User: The target is a polyketide cyclase / dehydrase and lipid transport protein from Sphingobacterium.

Target sequence: MIYIKLYAVFTRYLWYMKKVHIAFETIIEASVEQVWTVLSDFDCYPEWSPTVKRFSEQPQVGQSVKVRLEQPGGMGITMKPKILKLEPLSEIRWRGILGIKGLFDGEHYFLLEPLGKGQTRFIQGEYFSGLLVPFFRNMIEGNTSKGFKLFNNALKERAEAYK

Starting nanobody, numbered sequentially like the target: QVQLQESGGGLVQAGGSLRLSCAASGTILSNSVVGWYRQAPGKEREFVAAISRGGRAVYADSVKGRFTISRDNAKNTVYLQMNSLKPEDTAVYYCAVIGPVGGGAPLIHYWGQGTQVTVSS

The predicted pose of the binder on its target:
């Protein structure tokens, strides 16, 4: 009985501690309105984004949408995340799961913060959680992180050219 | 063509043991994370266990201490040793190849056909 209680507490602790977070900031020399215009034009992603390639339909909060993802160094994947937030000029957020919740869950976000002087702070990040996350840490810290940086640079280039 | 074929299921009395095998053709399992899943009638498919490329294993809480996942790379086969079986372990058991992809998340690349395990009280 004591070992069962310790085991249950230990497994909850390990699950909590298996949360990996990556985030990458880019300062974009464009207003938050210009960055948002690019970021929210979901039909045009194939024209500029090297990684988030295509949305199957216009994202709506509370609904799932198919998203084609093509990170460096591998084949792409189509996921069907649920849209959690779509807040103009501020935030896009979604959560995807690998078939079963708690195995490998990703909560992906885009944040915009206006800076003075026509600048925007853009942050792309993701929280990874689940039993399988430790098995894929090298992927997260390697090619996934590289893909986030490429996306940020492409968004910067498109938004700055747009202005 | 990748195929995963499970075997070793059957009827067993509570407290008994079974060993499931997952043999692959068209892919090399030692290059992949391999998992076992199960689905009981009227329930959603649930995770049982997975083994990393390096041989580390994770287990669902409900089977930890009773089930052991292992692999034999020479036979391109993954096993699930199931001891101290309970009636609630009754399900169709599926093996799956879980791989990294360029999308920043793993996905289940391939499913097996499933093998029935029935544990009588």
């Amino acid at each position: 009985m004591i070992y069962i209680k310790l085991y249950a507490v230990f497994t909850r602790y390990l699950w909590y501690m298996k949360k990996v977070h990556i985030a990458f900031e880019t300062i974009i020399e464009a207003s938050v309105e210009q960055v948002w215009t690019v970021l929210s034009d979901f039909d045009c992603y194939p024209e500029w984004s090297p990684t988030v390639k295509r949305f199957s339909e216009q994202p709506q909060v509370g609904q799932s949408v198919k998203v084609r993802l093509e990170q460096p160094g591998g084949m792409g994947i189509t996921m069907k995340p649920k849209i959690l937030k779509l807040e103009p000029l501020s935030e896009i957020r979604w959560r995807g799961i690998l078939g079963i919740k708690g195995l490998f869950d990703g909560e992906h976000y885009f944040l915009l913060e206006p800076l003075g002087k026509g600048q925007t702070r853009f942050i792309q990040g993701e929280y990874f959680s689940g039993l399988l996350v430790p098995f894929f840490r090298n992927m997260i810290e390697g090619n996934t992180s590289k893909g986030f940086k490429l996306f940020n640079n492409a968004l910067k280039e498109r938004a700055e050219a747009y202005k | 063509q990748v195929q995963l074929q499970e075997s070793g299921g059957g009827l067993v009395q509570a407290g008994g043991s079974l060993r499931l095998s997952c043999a692959a053709s068209g892919t090399i399992l030692s290059n992949s994370v391999v998992g076992w899943y199960r689905q009981a009638p009227g329930k959603e498919r649930e995770f049982v266990a997975a083994i990393s490329r390096g041989g580390r294993a994770v287990y669902a809480d409900s089977v930890k201490g009773r089930f052991t996942i292992s692999r034999d790379n020479a036979k391109n086969t993954v096993y699930l040793q199931m001891n101290s079986l309970k009636p609630e372990d009754t399900a169709v058991y599926y093996c799956a190849v879980i791989g990294p992809v360029g999308g920043g998340a793993p996905l289940i690349h391939y499913w097996g056909q499933g093998t029935q395990v029935t544990v009588s009280s």

Model: All structures and changes in binding discussed here come from computation, not from measurement.

User: What does G102W do in the first round?

Model: Predicted binding is about the same, so the starting design remains the running best. In the binder's CDR3, Gly102 forms backbone hydrogen bonds with target Gln71 and Met75. Trp102 loses these and rests against Gln71, perhaps an even trade.

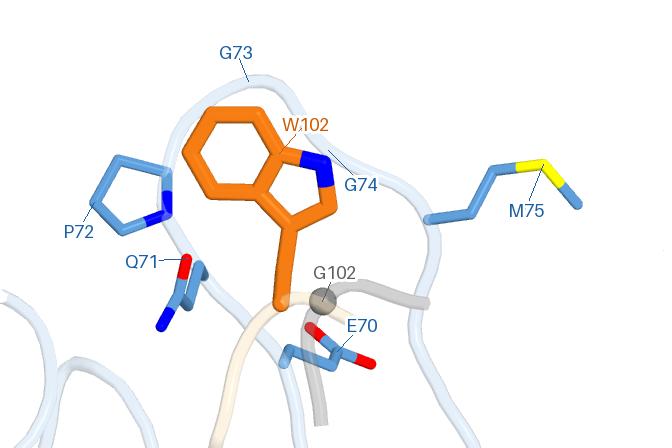
G102W near target Gln71 and Met75, with the old side chain gray, the new one orange and target residues blue. Throughout, dashed lines are the polar contacts of just the one model drawn; a bond that most other predictions lack is treated as absent in the text.

User: And P100M, also in CDR3?

Model: It is predicted to be harmless, with no gain to carry forward. The binder's Pro100 lies against target Phe136 and Met139. Methionine keeps both, reaches Phe104 and Phe128, and hydrogen-bonds through its backbone to Gln71. However, the pose shifts and binder Ile98 and Ala105 lose contacts, which may cancel the benefit.

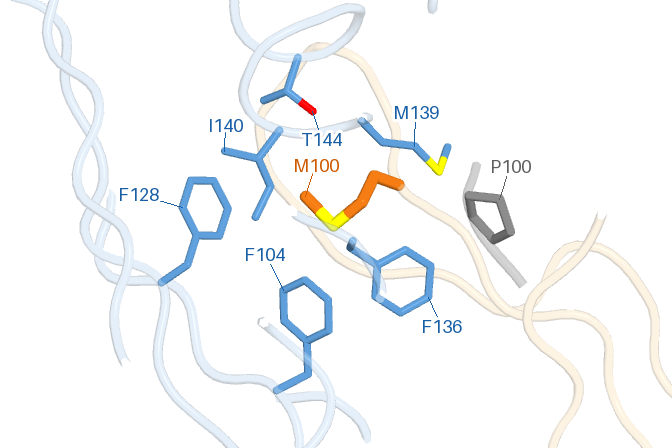
P100M with target Phe104, Phe128, Phe136 and Met139.

User: What about S52F in CDR2?

Model: Predicted binding is much weaker. The binder's small Ser52 sits against Phe135 on a target helix, and with phenylalanine the complex cannot be placed reliably. There is probably no room for another ring.

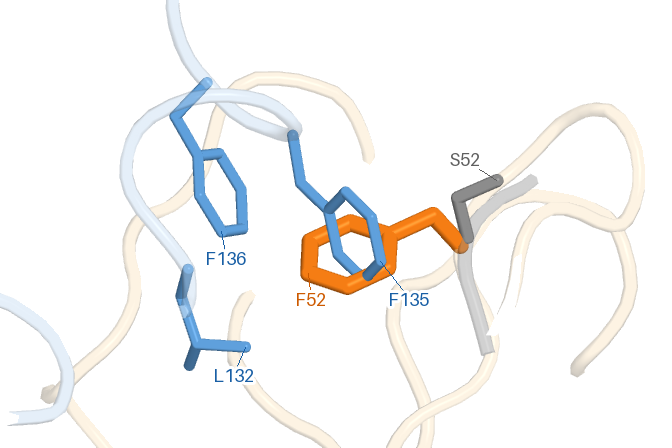
S52F laid onto the earlier design's pose, with target Leu132, Phe135 and Phe136.

User: How does P106T fare in CDR3?

Model: It is predicted to weaken binding. The binder's Pro106 nestles among target Leu98, Phe104 and Phe136, while the threonine variant has no dependable pose. A hydroxyl may be poorly suited to such oily surroundings.

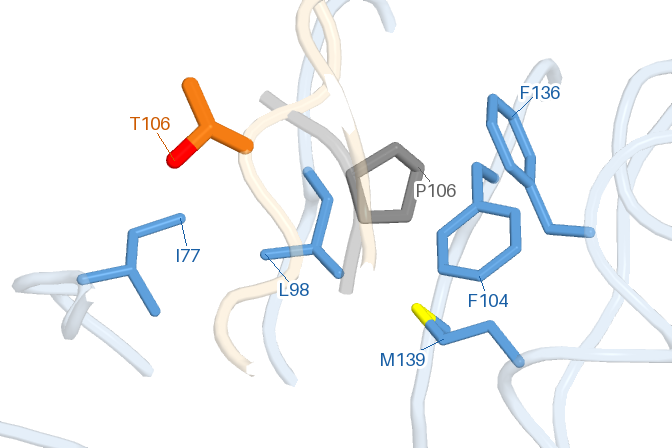
P106T with target Leu98, Phe104 and Phe136.

User: What happens with A50G in CDR2?

Model: Predicted affinity is lower. The binder's Ala50 just grazes target Leu132 and Phe135, and glycine keeps only the slight touch on Phe135. Removing the methyl may leave a gap or loosen the backbone.

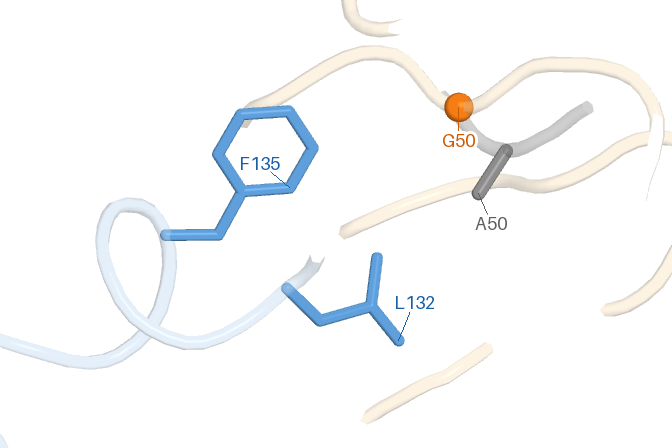
A50G with target Leu132 and Phe135.

User: And G102Y?

Model: The edit is predicted to be tolerated, leaving the running best unchanged. Binder Tyr102 exchanges glycine's backbone hydrogen bonds for packing against target Thr51, Gln71 and Gly147. As with tryptophan, a ring seems to find room without a net benefit.

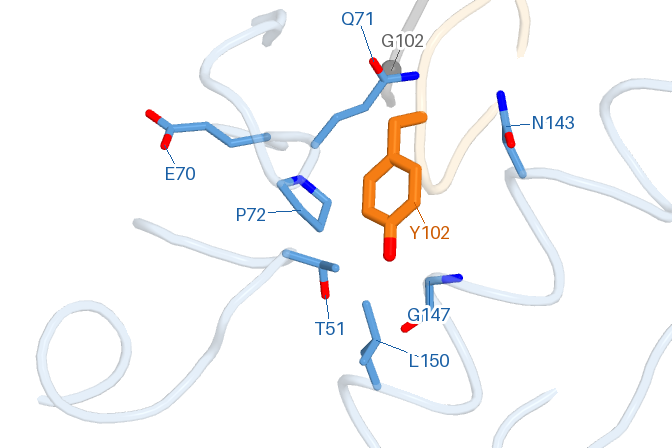
G102Y with target Thr51, Gln71 and Gly147.

User: What does A50L do?

Model: It is predicted to be very damaging. Where the binder's alanine lightly meets target Leu132 and Phe135, leucine yields no trustworthy arrangement. A light contact evidently need not mean spare room.

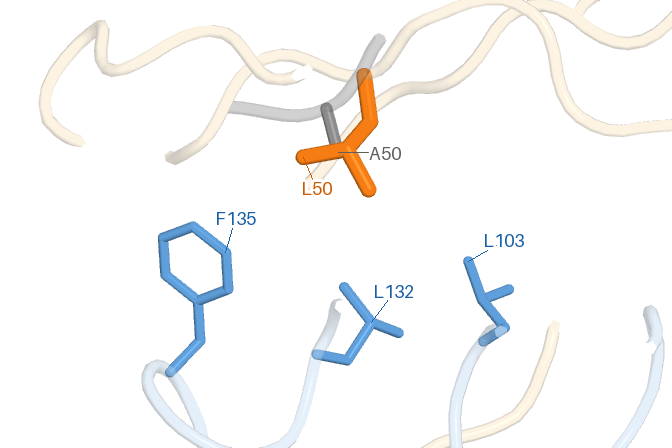
A50L with target Leu103, Leu132 and Phe135.

User: How about P100V?

Model: Predicted binding is weaker. The binder's proline packs against target Phe136 and Met139, but with valine the pose is uncertain. Since methionine is tolerated, proline itself is not essential; valine's short, branched shape may simply fit badly.

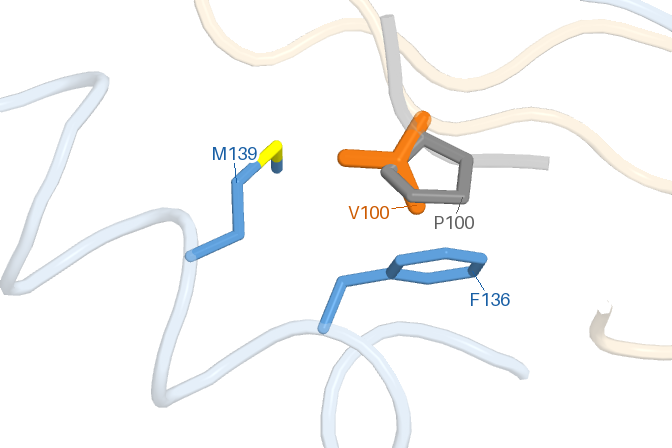
P100V with target Phe136 and Met139.

User: What comes of G103F in CDR3?

Model: Predicted affinity hardly changes, so the edit is not kept. The binder's Gly103 skims target Leu69, Gln71, Met75 and Ile77, whereas phenylalanine presses against Thr51, Leu69, Gly147 and Phe148. The pose shifts, and binder His109 meets target Met75. The rearrangement may offset the added packing.

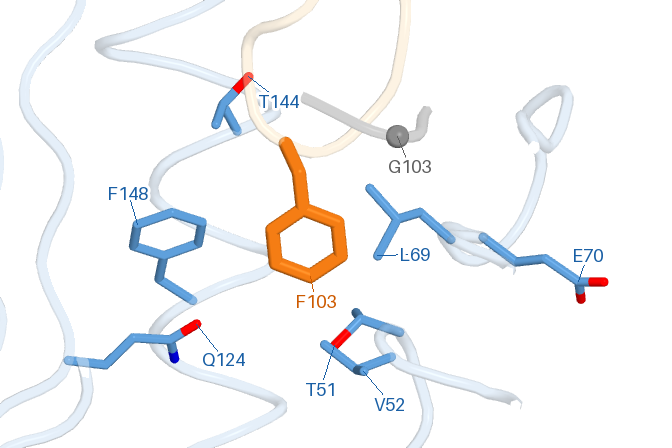
G103F with the old binder laid onto the new pose, near target Thr51, Leu69 and Phe148.

User: And S52M?

Model: This is predicted to weaken binding greatly. The binder's serine fits against target Phe135, but methionine leaves the docking unresolved. With both a flexible chain and a ring faring badly, size is the likely problem.

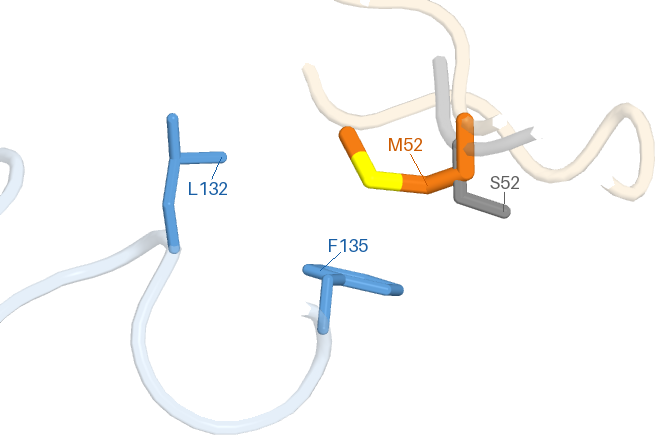
S52M with target Leu132 and Phe135.

User: What about P100N?

Model: It is predicted to be harmful, and no convincing pose emerges. The binder trades proline's nonpolar contact with target Phe136 and Met139 for an amide, which probably finds few hydrogen-bond partners among those side chains.

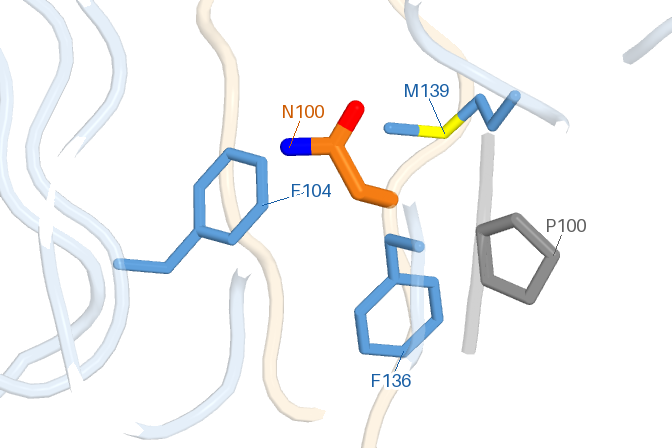
P100N laid onto the earlier design's pose, with target Phe104, Phe136 and Met139.

User: How does A50V do?

Model: Predicted affinity is far lower. Valine in place of the binder's alanine, beside target Leu132 and Phe135, gives no reliable complex. Together with the glycine and leucine results, this suggests a space sized for a methyl group.

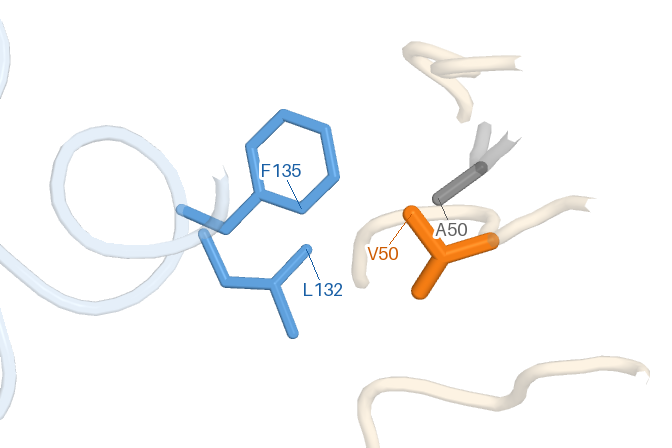
A50V with target Leu132 and Phe135.

User: What does R56P do in CDR2?

Model: Predicted binding is weaker, and the pose becomes doubtful. The binder's Arg56 only brushes target Phe135, so lost contact explains little. Proline may instead distort the loop by restricting its backbone.

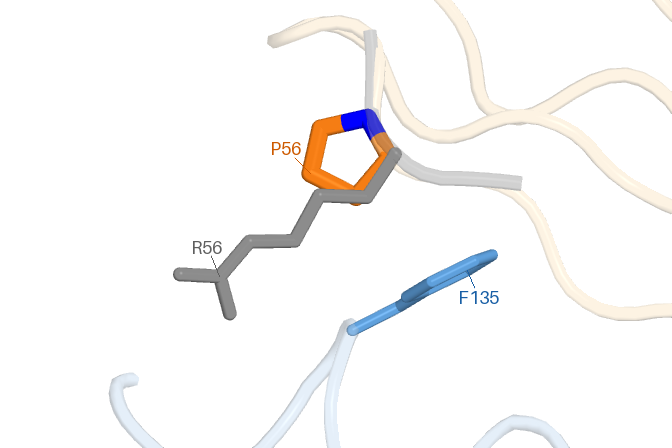
R56P with target Phe135.

User: And G104I in CDR3?

Model: It is predicted to strengthen binding greatly, and this design becomes the running best. The binder's Gly104 makes only glancing contact with target Gln71, Phe104, Phe128, Met139 and Thr144. Isoleucine packs against Leu69, Glu70, Gln71, Gly76 and Ile77, plausibly filling hydrophobic space that glycine leaves empty.

Nearby, binder Val101 gains contact with target Met75, and the backbone of binder Gly103 hydrogen-bonds to target Thr144, although binder Ala105 loses target Phe104.

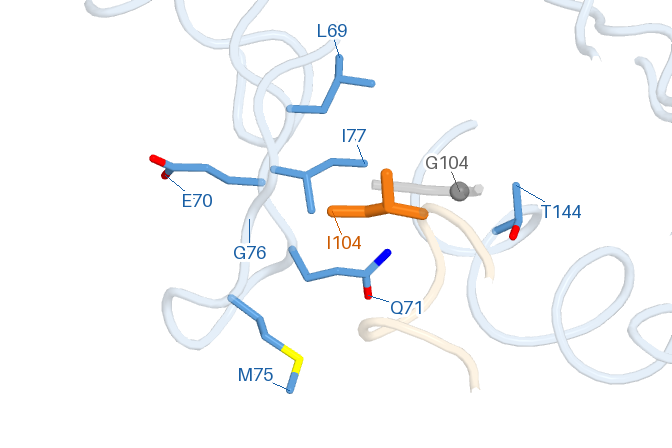
G104I with target Leu69, Glu70, Gln71, Gly76 and Ile77.

User: With G104I carried forward, what does G103T do?

Model: Predicted binding is weaker than for the running best. Binder Thr103 keeps glycine's backbone hydrogen bond to target Thr144, adds hydrogen bonds to Gln71 and packs against Asn143. These contacts do not explain the decline; a branched residue might strain the loop.

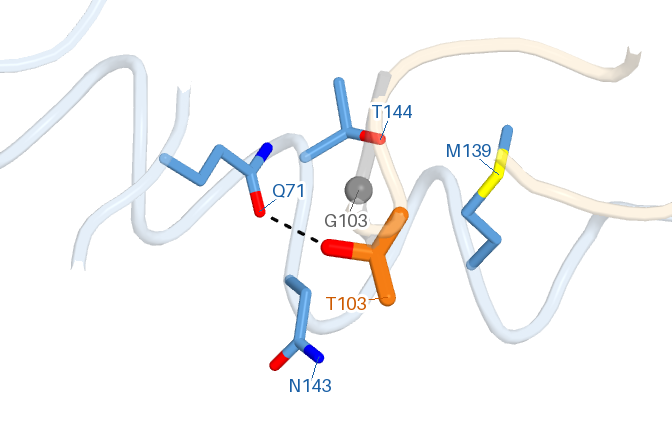
G103T with target Gln71, Asn143 and Thr144.

User: What about V58D in CDR2?

Model: It is predicted to be severely damaging. The binder's Val58 leans on target Phe135, and aspartate leaves no credible pose. Burying a charge against that ring probably costs hydration with little in return.

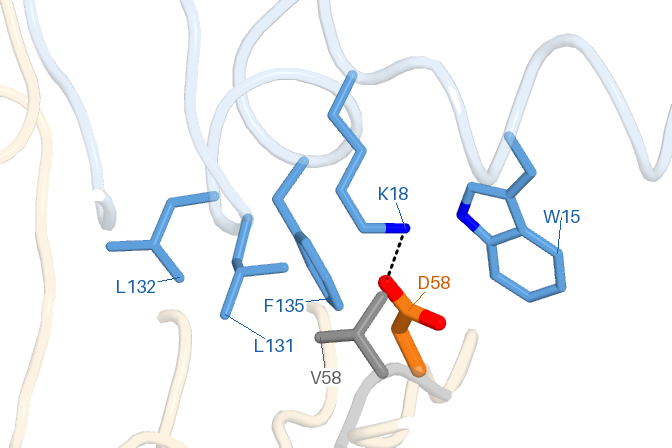
V58D with target Leu131, Leu132 and Phe135.

User: And R56D?

Model: Predicted affinity is essentially unchanged, so the binder keeps Arg56. Both arginine and aspartate make only marginal contact with target Phe135. Tolerance of a charge reversal suggests an exposed side chain, and fits the idea that proline's trouble here is the backbone.

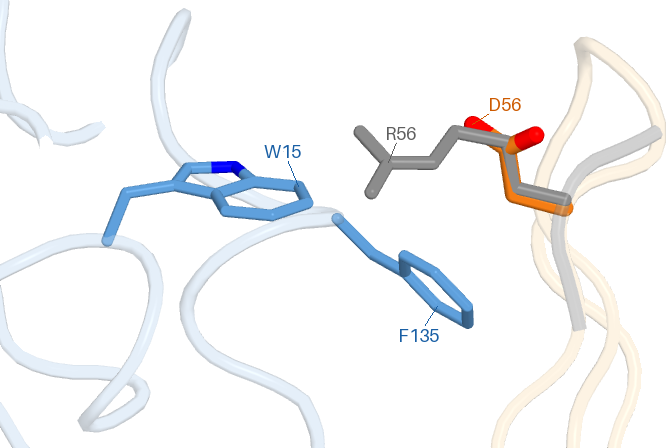
R56D with target Trp15 and Phe135.

User: How does P106V fare?

Model: It is predicted to be advantageous and joins the running best. Binder Val106 retains proline's packing on target Phe104 and Phe136, and now makes a backbone hydrogen bond with Leu98. Unlike proline, valine has a backbone NH to offer, and unlike threonine it has a wholly nonpolar side chain. That may explain the gain, though threonine is tried only without G104I.

Binder Gly102 also gains a backbone hydrogen bond with target Met75, and binder Ile104 reaches target Thr144 and Phe148 while leaving Glu70. Binder Tyr37 and Val101 lose target Ile100 and Met75, respectively.

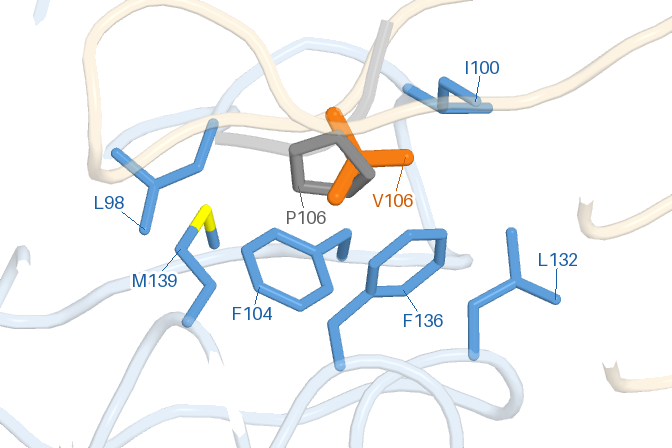
P106V with target Leu98, Phe104 and Phe136.

User: Which design is best overall, and what does this target want?

Model: The best is G104I/P106V, with a confidently modelled interface and much stronger predicted binding than the start.

Its sequence: QVQLQESGGGLVQAGGSLRLSCAASGTILSNSVVGWYRQAPGKEREFVAAISRGGRAVYADSVKGRFTISRDNAKNTVYLQMNSLKPEDTAVYYCAVIGPVGGIAVLIHYWGQGTQVTVSS

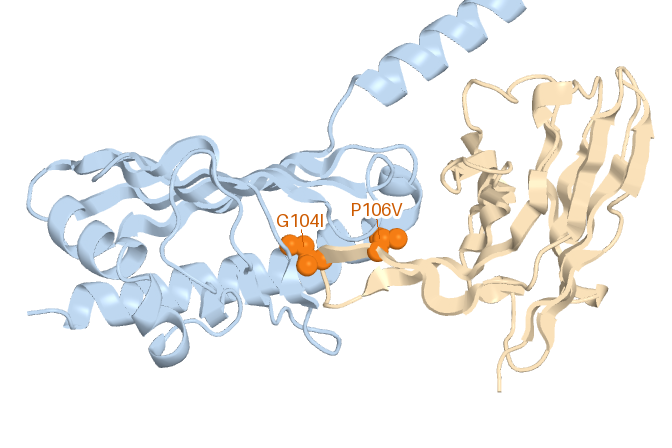
The whole final complex, target pale blue and binder pale orange, with G104I/P106V as orange spheres.

The predictions favor a hydrophobic CDR3 secured by backbone hydrogen bonds. Binder position 104 suits isoleucine, packed among target Leu69, Ile77, Leu98 and Phe148. Position 106 suits valine, which lies against target Phe104 and Phe136 and pairs with the backbone of Leu98. Position 100 suits proline or methionine against target Phe136 and Met139. Glycines at binder positions 102 and 103 bond to target Met75 and Thr144; the aromatic rings tried there add no predicted affinity.

Around target Phe135, the predictions favor a close fit from the binder: alanine at 50, small serine at 52 and nonpolar valine at 58. Binder Val33, Phe47 and Ile98 also pack against this hydrophobic stretch of the target, though no round tests them.

The binder edits to avoid, by these predictions, are extra bulk at 50 or 52, glycine at 50, proline at 56, aspartate at 58, valine or asparagine at 100, and threonine at 103 or 106.